A tyrosine on a loop of the target, a bacterial MoxR family ATPase, marks this binding site, with hydrophobic side chains and several charged residues close by. The binder is a helical minibinder of 66 residues.

Target sequence: MTTFCDIVAFAENVRANVAQVIVGKETAIDLLLVTLLCGGHALLEDVPGVGKTMLARALALSLGLDFRRLQCTPDLLPNDVLGVSIYRQGRDAFVLQPGPIFTHILLADEINRATPRTQSALLEAMGEGQVTIDGETRQLHQPFLVLATQNPVEFEGTFPLPEAQLDRFFMQIVLGYPTPEEEARMLQVLEGAHPIGSVGQVVDGGTLPRLQQAIWKVHVETSVREYLIRLANATRQHPELTLGVSPRATLALFRAAQAYAALADREYVIPDDVKTLASPVWRHRLSVRPESMLRGHTADAILQNVLSETLLDLGD

Starting binder: RRGYSRAQRAAMSAQALRNLREALRRGDEELRLEFYKFFVQLSEIATPEERAELERDFREIRREFQ

Computed backbone of the complex, before any changes:
Amino acid sequence: MTTFCDIVAFAENVRANVAQVIVGKETAIDLLLVTLLCGGHALLEDVPGVGKTMLARALALSLGLDFRRLQCTPDLLPNDVLGVSIYRQGRDAFVLQPGPIFTHILLADEINRATPRTQSALLEAMGEGQVTIDGETRQLHQPFLVLATQNPVEFEGTFPLPEAQLDRFFMQIVLGYPTPEEEARMLQVLEGAHPIGSVGQVVDGGTLPRLQQAIWKVHVETSVREYLIRLANATRQHPELTLGVSPRATLALFRAAQAYAALADREYVIPDDVKTLASPVWRHRLSVRPESMLRGHTADAILQNVLSETLLDLGD
Amino acid sequence: RRGYSRAQRAAMSAQALRNLREALRRGDEELRLEFYKFFVQLSEIATPEERAELERDFREIRREFQ
Repeated sequence: MTTFCDIVAFAENVRANVAQVIVGKETAIDLLLVTLLCGGHALLEDVPGVGKTMLARALALSLGLDFRRLQCTPDLLPNDVLGVSIYRQGRDAFVLQPGPIFTHILLADEINRATPRTQSALLEAMGEGQVTIDGETRQLHQPFLVLATQNPVEFEGTFPLPEAQLDRFFMQIVLGYPTPEEEARMLQVLEGAHPIGSVGQVVDGGTLPRLQQAIWKVHVETSVREYLIRLANATRQHPELTLGVSPRATLALFRAAQAYAALADREYVIPDDVKTLASPVWRHRLSVRPESMLRGHTADAILQNVLSETLLDLGD
Repeated sequence: RRGYSRAQRAAMSAQALRNLREALRRGDEELRLEFYKFFVQLSEIATPEERAELERDFREIRREFQ
């Protein structure tokens, strides 16, 4: 019981602190909190100037964690991400010059502008929690969060991530365009001083591993487990999808629902936790058939149909 | 609401909350698991307003036993 109070307090403090500099985006902040509590990484779907860097930086400051931004370009090499061993004459030895991946929170901007080789280096390090350079293996910091953005697919200058690599991201979080009211408030906030300078630490990000373990204690009733499995199978059998969700994606939604329940001060998952999180956890992991794409059908729309047509067994 | 009337949902809610109180009072794990089963069912068939009320009542009962 008290463990979930710690999660609720953690989240409330982060939300309030980030809100000092981030106008709107309450849903995105909650999804980032779920991602953090699940130890995952996220794709950010944004538009230029929507404030993703300030959001990521405000989050890092709130947690007392290091932040680095990496702008991906076709010129970016794997060693620019991971680091290199360099000879130090004063030490008469090769030492690691760590790359930007050695941080707690990494914003990888426009990841699809990096070549497949450089993408693979980042994504493998994310999955393994370590890097190997010149035969020496180094552990990445914990907690570790990658926030990655992508350019829209264009006929040149981008390298789309393959489906298997997209499945490594826990969530896709949509930042979206601000409403006119939100945009007016953003302009007002940014008119004068630099508000990020007022954001301090409000929680100890080092507690995240303990809070992450507490998520596992959230009860998931058998009927909800079966519902989740039926949803996953429905995506695999859907006529408009060439690729449904993997078993990794099923576990991701299970954990996300547990985290979401804990954030709501509940020790048990309800079906709406699964339904609310299905889109952000699964949408990027689905592949829509080309003929359906041409008709304007999206992974989100197909997933909403799956949710509306798949019912929880009430056990009668 | 999948064939459940408002009166049926209210009766199920009242029973679920009684089970929770008793489970917390006695430390009865079987009653507590029955509460979770019924609460999942109610959350699927209840209106958003009915669900919010049930969640508030759950928190109040939990607070009684702290």

That tyrosine is Tyr268. The binder's helix 2 runs across it and on toward the target's Ile270, Pro271 and Leu314, while helix 3 forms salt bridges with the target's Asp265, Arg266 and Asp272. Every statement about binding here, like every structure, comes from computation rather than measurement. Each candidate is compared with the parent, the best design up to that point.

## Candidate 1: V40L/R51T

The pair V40L/R51T is predicted to destabilize the complex. In the parent, Val40 on helix 2 rests against the target's Val224 and Pro271, and Arg51 on helix 3 pairs with its Asp272. Crowding by leucine or loss of the charge could be responsible, but the candidate has no reliable pose to inspect.

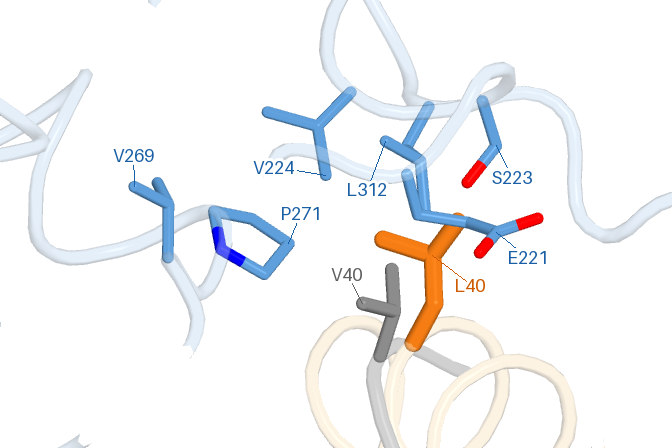
V40L overlaid on the parent's pose, with the old side chain gray, the new one orange and target residues, including Val224 and Pro271, blue. Throughout, dashed lines are the polar contacts of just the one model drawn; a bond that most other predictions lack is treated as absent in the text.

## Candidate 2: F35L

F35L is predicted to destabilize the complex. Phe35 on helix 2 only grazes the target's Tyr268, and the variant cannot be placed with confidence, so the contacts explain little.

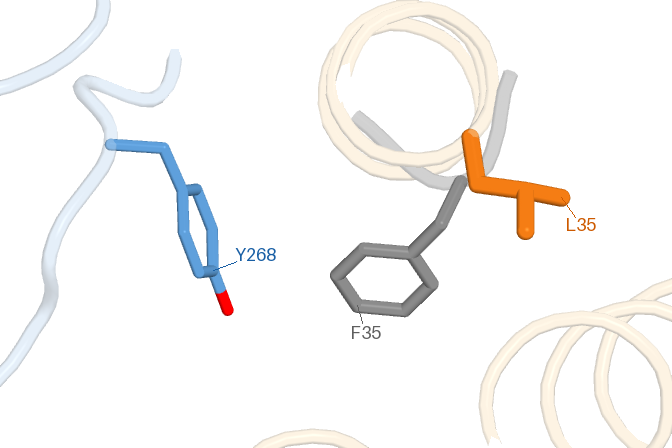
F35L on the parent's pose, beside target Tyr268.

## Candidate 3: V40A

With V40A, the prediction is a less stable complex, and the pose is uncertain. Alanine lacks the two methyl groups that valine offers the target's Val224 and Pro271. Leucine also fares poorly here, albeit in a pair, which suggests a space sized for valine.

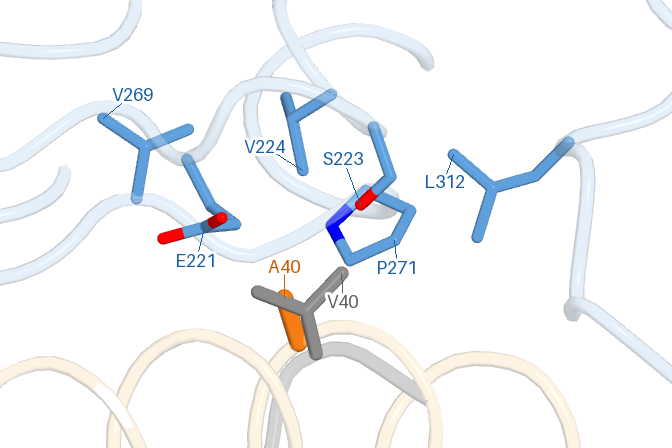
V40A near target Val224 and Pro271.

## Candidate 4: F58L

The replacement F58L is expected to destabilize the complex. Phe58 reaches from helix 3 to the target's Tyr268, and leucine may be a poor substitute for ring against ring, though no dependable pose shows this. The starting design remains the parent.

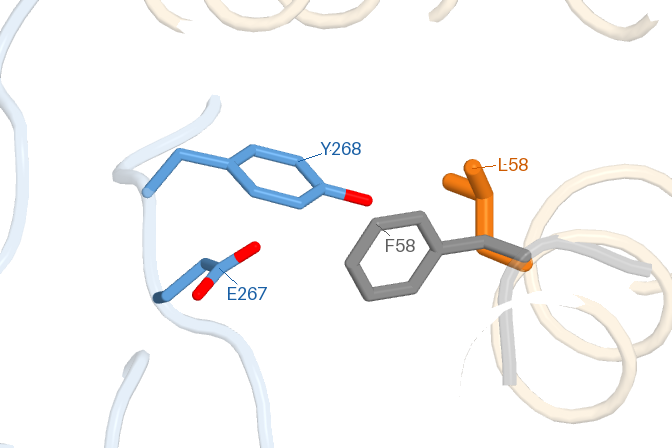
F58L on the parent's pose, with target Glu267 and Tyr268.

## Candidate 5: Q41V

Q41V is predicted to stabilize the complex and is carried forward. Gln41 on helix 2 lies against the target's Leu314 and hydrogen-bonds to its backbone, whereas valine hardly reaches it. The binder's Arg51 also loses its packing against target Asp272. These are all losses, so the contacts do not account for the gain.

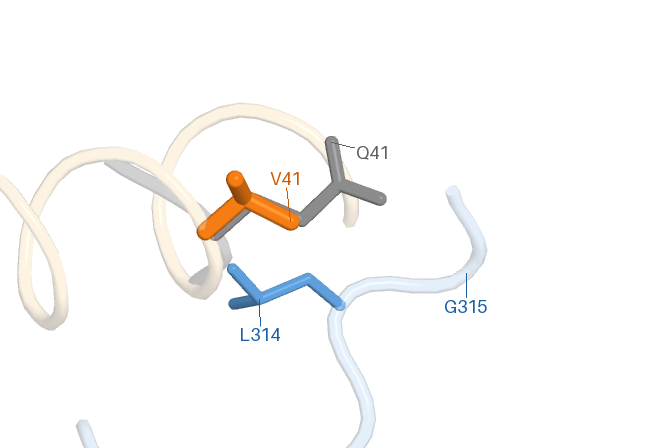
Q41V beside target Leu314 and Gly315.

## Candidate 6: Y4K/E44F

Together, Y4K/E44F are predicted to destabilize the complex severely. The parent's Tyr4, in the N-terminal loop, leans on target Leu314. Its Glu44, on helix 2, lies along target Pro271, Leu312 and Leu314 and pairs with Lys275. Phenylalanine cannot make that salt bridge, but with two replacements and no trustworthy pose, the cause stays open.

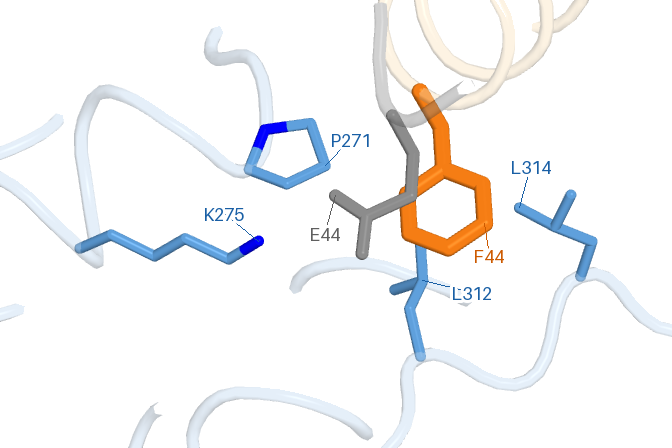
E44F among target Pro271, Lys275, Leu312 and Leu314.

## Candidate 7: F39M

F39M is predicted to stabilize the complex greatly, giving a new parent. Phe39 on helix 2 touches the target's Tyr268 and Ile270, while methionine keeps only Tyr268. Binder Arg59 gains a salt bridge to target Asp265, and binder Arg2, Val40 and Ile45 each give up a packing contact. Perhaps the slimmer, flexible side chain lets the helices settle better against the Tyr268 loop.

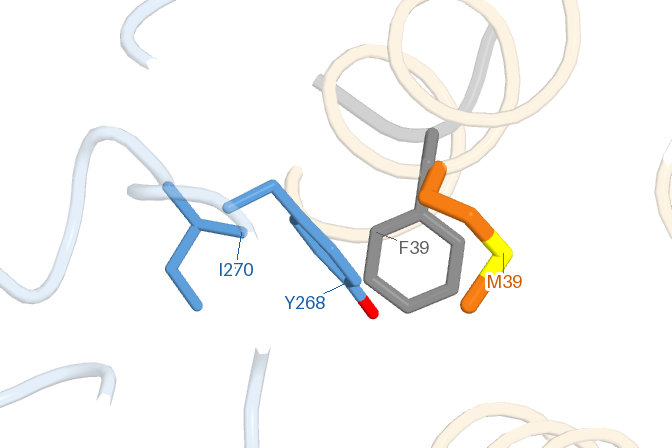
F39M with target Tyr268 and Ile270.

## Candidate 8: Q15R

Q15R leaves predicted stability essentially unchanged and is not kept. Neither side chain at this helix 1 position makes a lasting contact with the target.

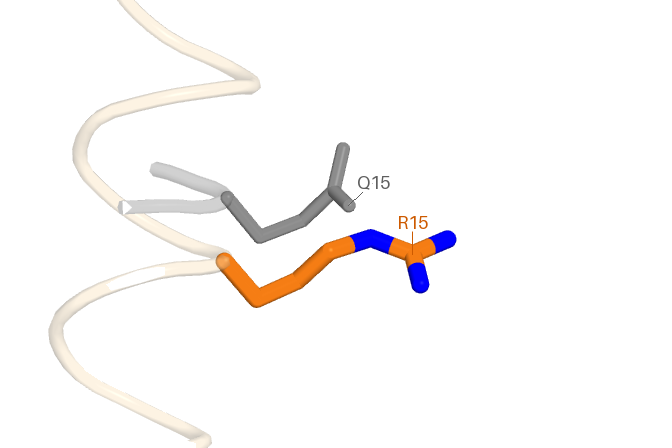
Q15R, with no target residue near enough to draw.

## Candidate 9: M39G/F58W

For M39G/F58W, the prediction is a large destabilization, with no well-defined pose. Both parent residues contact the target's Tyr268. Glycine removes a side chain and tends to loosen a helix, while tryptophan adds bulk, so either could do the damage.

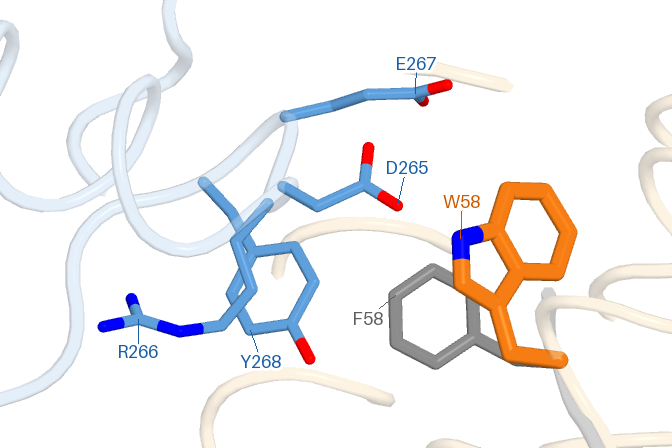
F58W on the parent's pose, beside target Asp265 through Tyr268.

## Candidate 10: Y36F

Y36F makes no appreciable difference to predicted stability, so the parent stays. On helix 2, phenylalanine preserves tyrosine's packing against the target's His219, Glu267 and Tyr268 but drops the hydrogen bond to Glu267. Binder Leu33 also picks up a contact with His219. The hydroxyl appears dispensable.

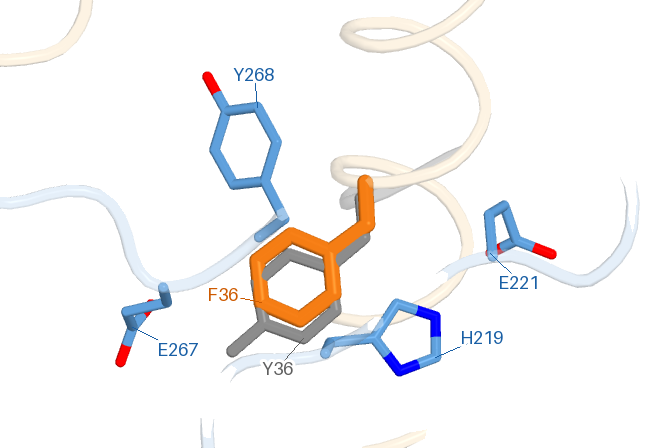
Y36F among target His219, Glu267 and Tyr268.

## Candidate 11: E44D

Shortening a side chain with E44D is predicted to destabilize the complex. Aspartate still touches the target's Leu312 but loses Pro271, Leu314 and the salt bridge to Lys275, although binder Val40 regains target Glu221. With the charge unchanged, reach is the likely problem.

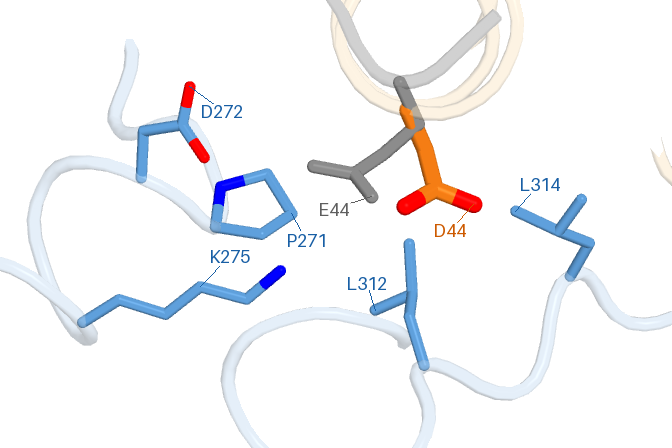
E44D near target Pro271, Lys275 and Leu312.

## Candidate 12: Y36H

Y36H is expected to destabilize the complex sharply. Histidine keeps the target's His219 and Tyr268 but no longer contacts Glu267, and binder Arg59 loses its bridge to target Asp265. Since phenylalanine is tolerated, the cost probably comes from a smaller, more polar ring rather than the missing hydrogen bond.

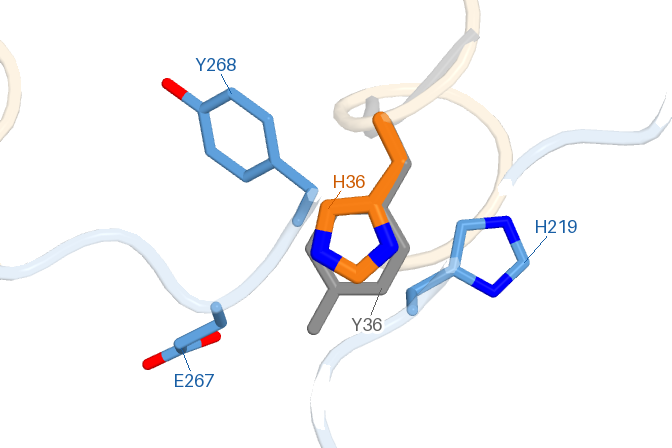
Y36H with target His219, Glu267 and Tyr268.

## Candidate 13: V41K/R51W

V41K/R51W is predicted to stabilize the complex, and both replacements pass into the parent. Where valine only touches the target's Leu314, Lys41 adds a hydrogen bond to its backbone and a salt bridge to target Asp316. Trp51 exchanges arginine's bridge to target Asp272 for hydrophobic packing against Ile270.

The binder's Arg2, Tyr4 and Ile45 also gain contacts along the target's C-terminal tail, while its Tyr36 loses the hydrogen bond to Glu267 and its Glu44 leaves Leu314. Neither replacement can take the credit alone.

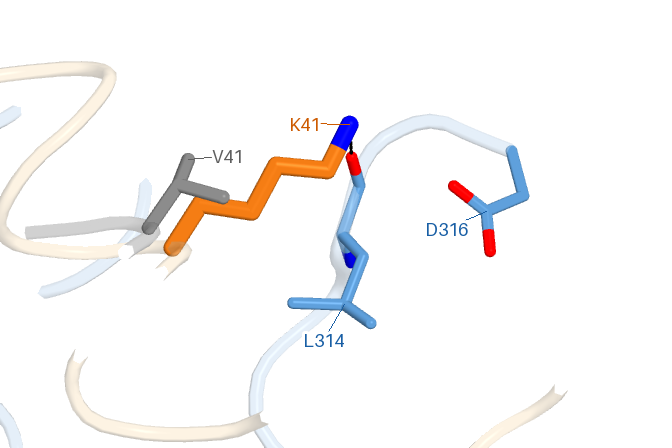
V41K beside target Leu314 and Asp316.

## Candidate 14: W51V

With W51V, the complex is predicted to be heavily destabilized. Tryptophan reaches the target's Ile270, whereas valine makes no persistent contact, and binder Arg2 and Tyr4 lose hydrogen bonds to the target's tail. A few contacts gained along helix 2 do not compensate. The position seems to need a side chain long enough to cross the gap, as both arginine and tryptophan are.

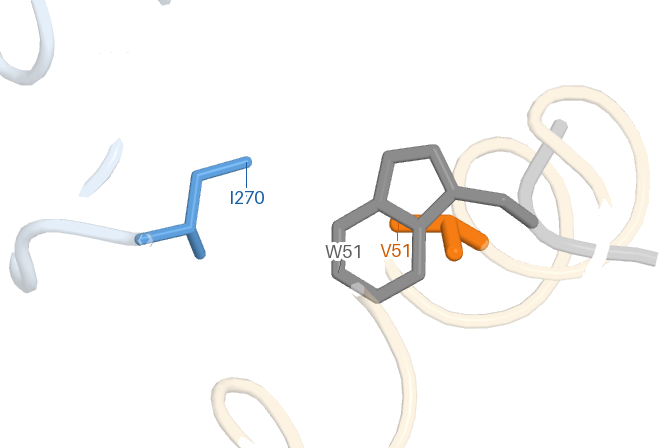
W51V with target Ile270.

## Candidate 15: R2Q/E44K

The combination R2Q/E44K is predicted to destabilize the complex. In the binder's loop, Gln2 loses all of arginine's contacts with target Leu311, Leu312 and Leu314. Binder Lys44 pairs with target Asp272 but sits near the like charge of Lys275, reversing glutamate's situation, and binder Lys41 lets go of Leu314. A looser hold on the tail may explain the result, but the two replacements cannot be separated.

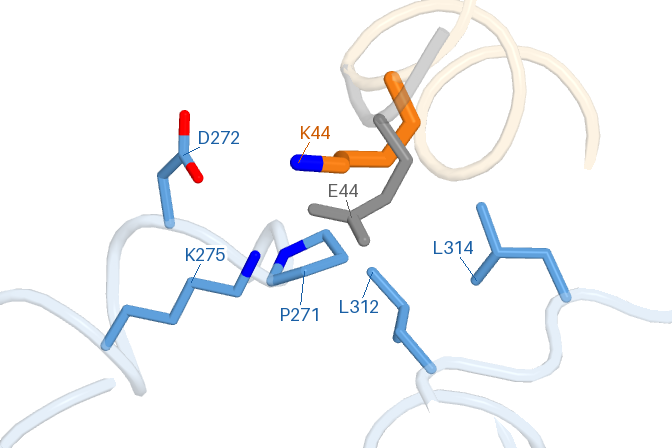
E44K near target Asp272 and Lys275.

## Candidate 16: L33T/S43M

L33T/S43M, both on helix 2, gives a predicted destabilization. Position 33 only brushes the target with either side chain. Met43 extends serine's contact with target Ile270 to Pro271 and Asp272, while binder Tyr4 stops packing against target Asp316. The added packing brings no net benefit, and the contacts do not make clear why.

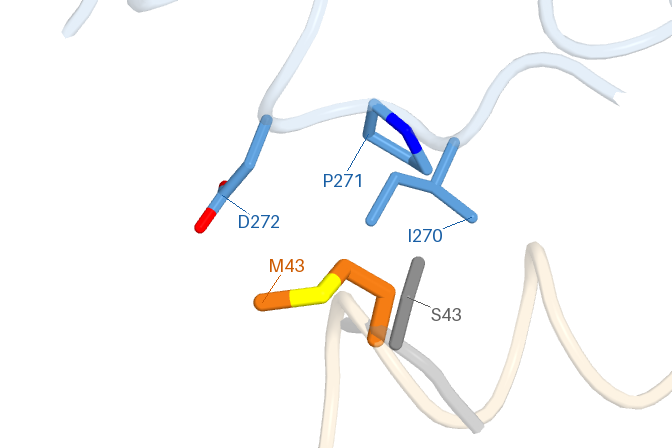
S43M against target Ile270, Pro271 and Asp272.

## Candidate 17: Y36K/E44L

Y36K/E44L is predicted to destabilize the complex by a wide margin. Binder Lys36 forms a salt bridge with target Glu267 but loses the ring's packing against that residue and Met1. Binder Leu44 lies along target Pro271, Leu312 and Leu314 without the bridge to Lys275. Both losses echo the single replacements at these positions, though their shares are unknown.

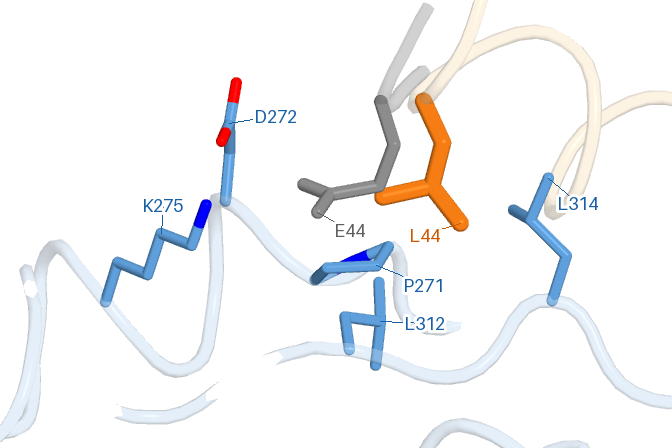
E44L among target Pro271, Lys275, Leu312 and Leu314.

## What the target wants

The best design is candidate 13, which differs from the start by F39M/Q41K/R51W and is predicted to form a far more stable complex.

Final binder: RRGYSRAQRAAMSAQALRNLREALRRGDEELRLEFYKFMVKLSEIATPEEWAELERDFREIRREFQ

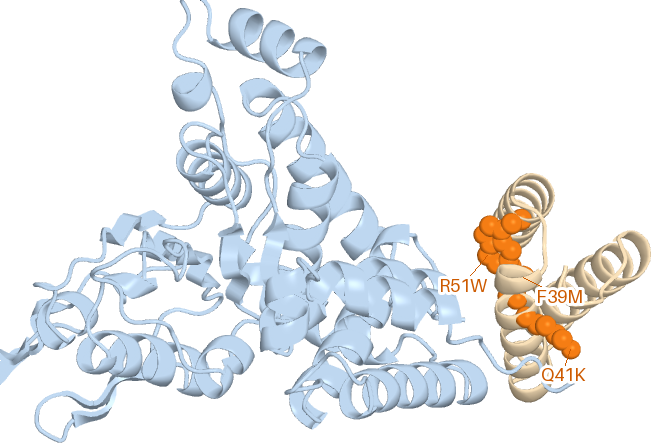
The whole final complex, with the target pale blue, the binder pale orange and the side chains that differ from the start as orange spheres.

The predictions favor a binder whose helix 2 carries most of the interface with closely fitted side chains. Around the target's Tyr268, that means tyrosine or phenylalanine at position 36 and methionine rather than phenylalanine at 39. Valine at 40 suits the target's Val224 and Pro271, and glutamate at 44 has the length to reach its Lys275. Phenylalanine is preferred to leucine at 35 and 58, at least in the starting design, although Phe58 is not among the final contacts.

At the edges, the predictions favor long side chains: lysine at 41 toward the target's Leu314 and Asp316, together with tryptophan at 51 against its Ile270. In the final model, binder Arg2 and Tyr4 also hold the target's tail, and binder Arg59 and Arg62 pair with its Asp265.

They argue against shortening positions 40, 44 or 51 and against histidine at 36. They also caution against judging a replacement by the contacts it adds, since a candidate can gain packing or a salt bridge and still be predicted to bind less well.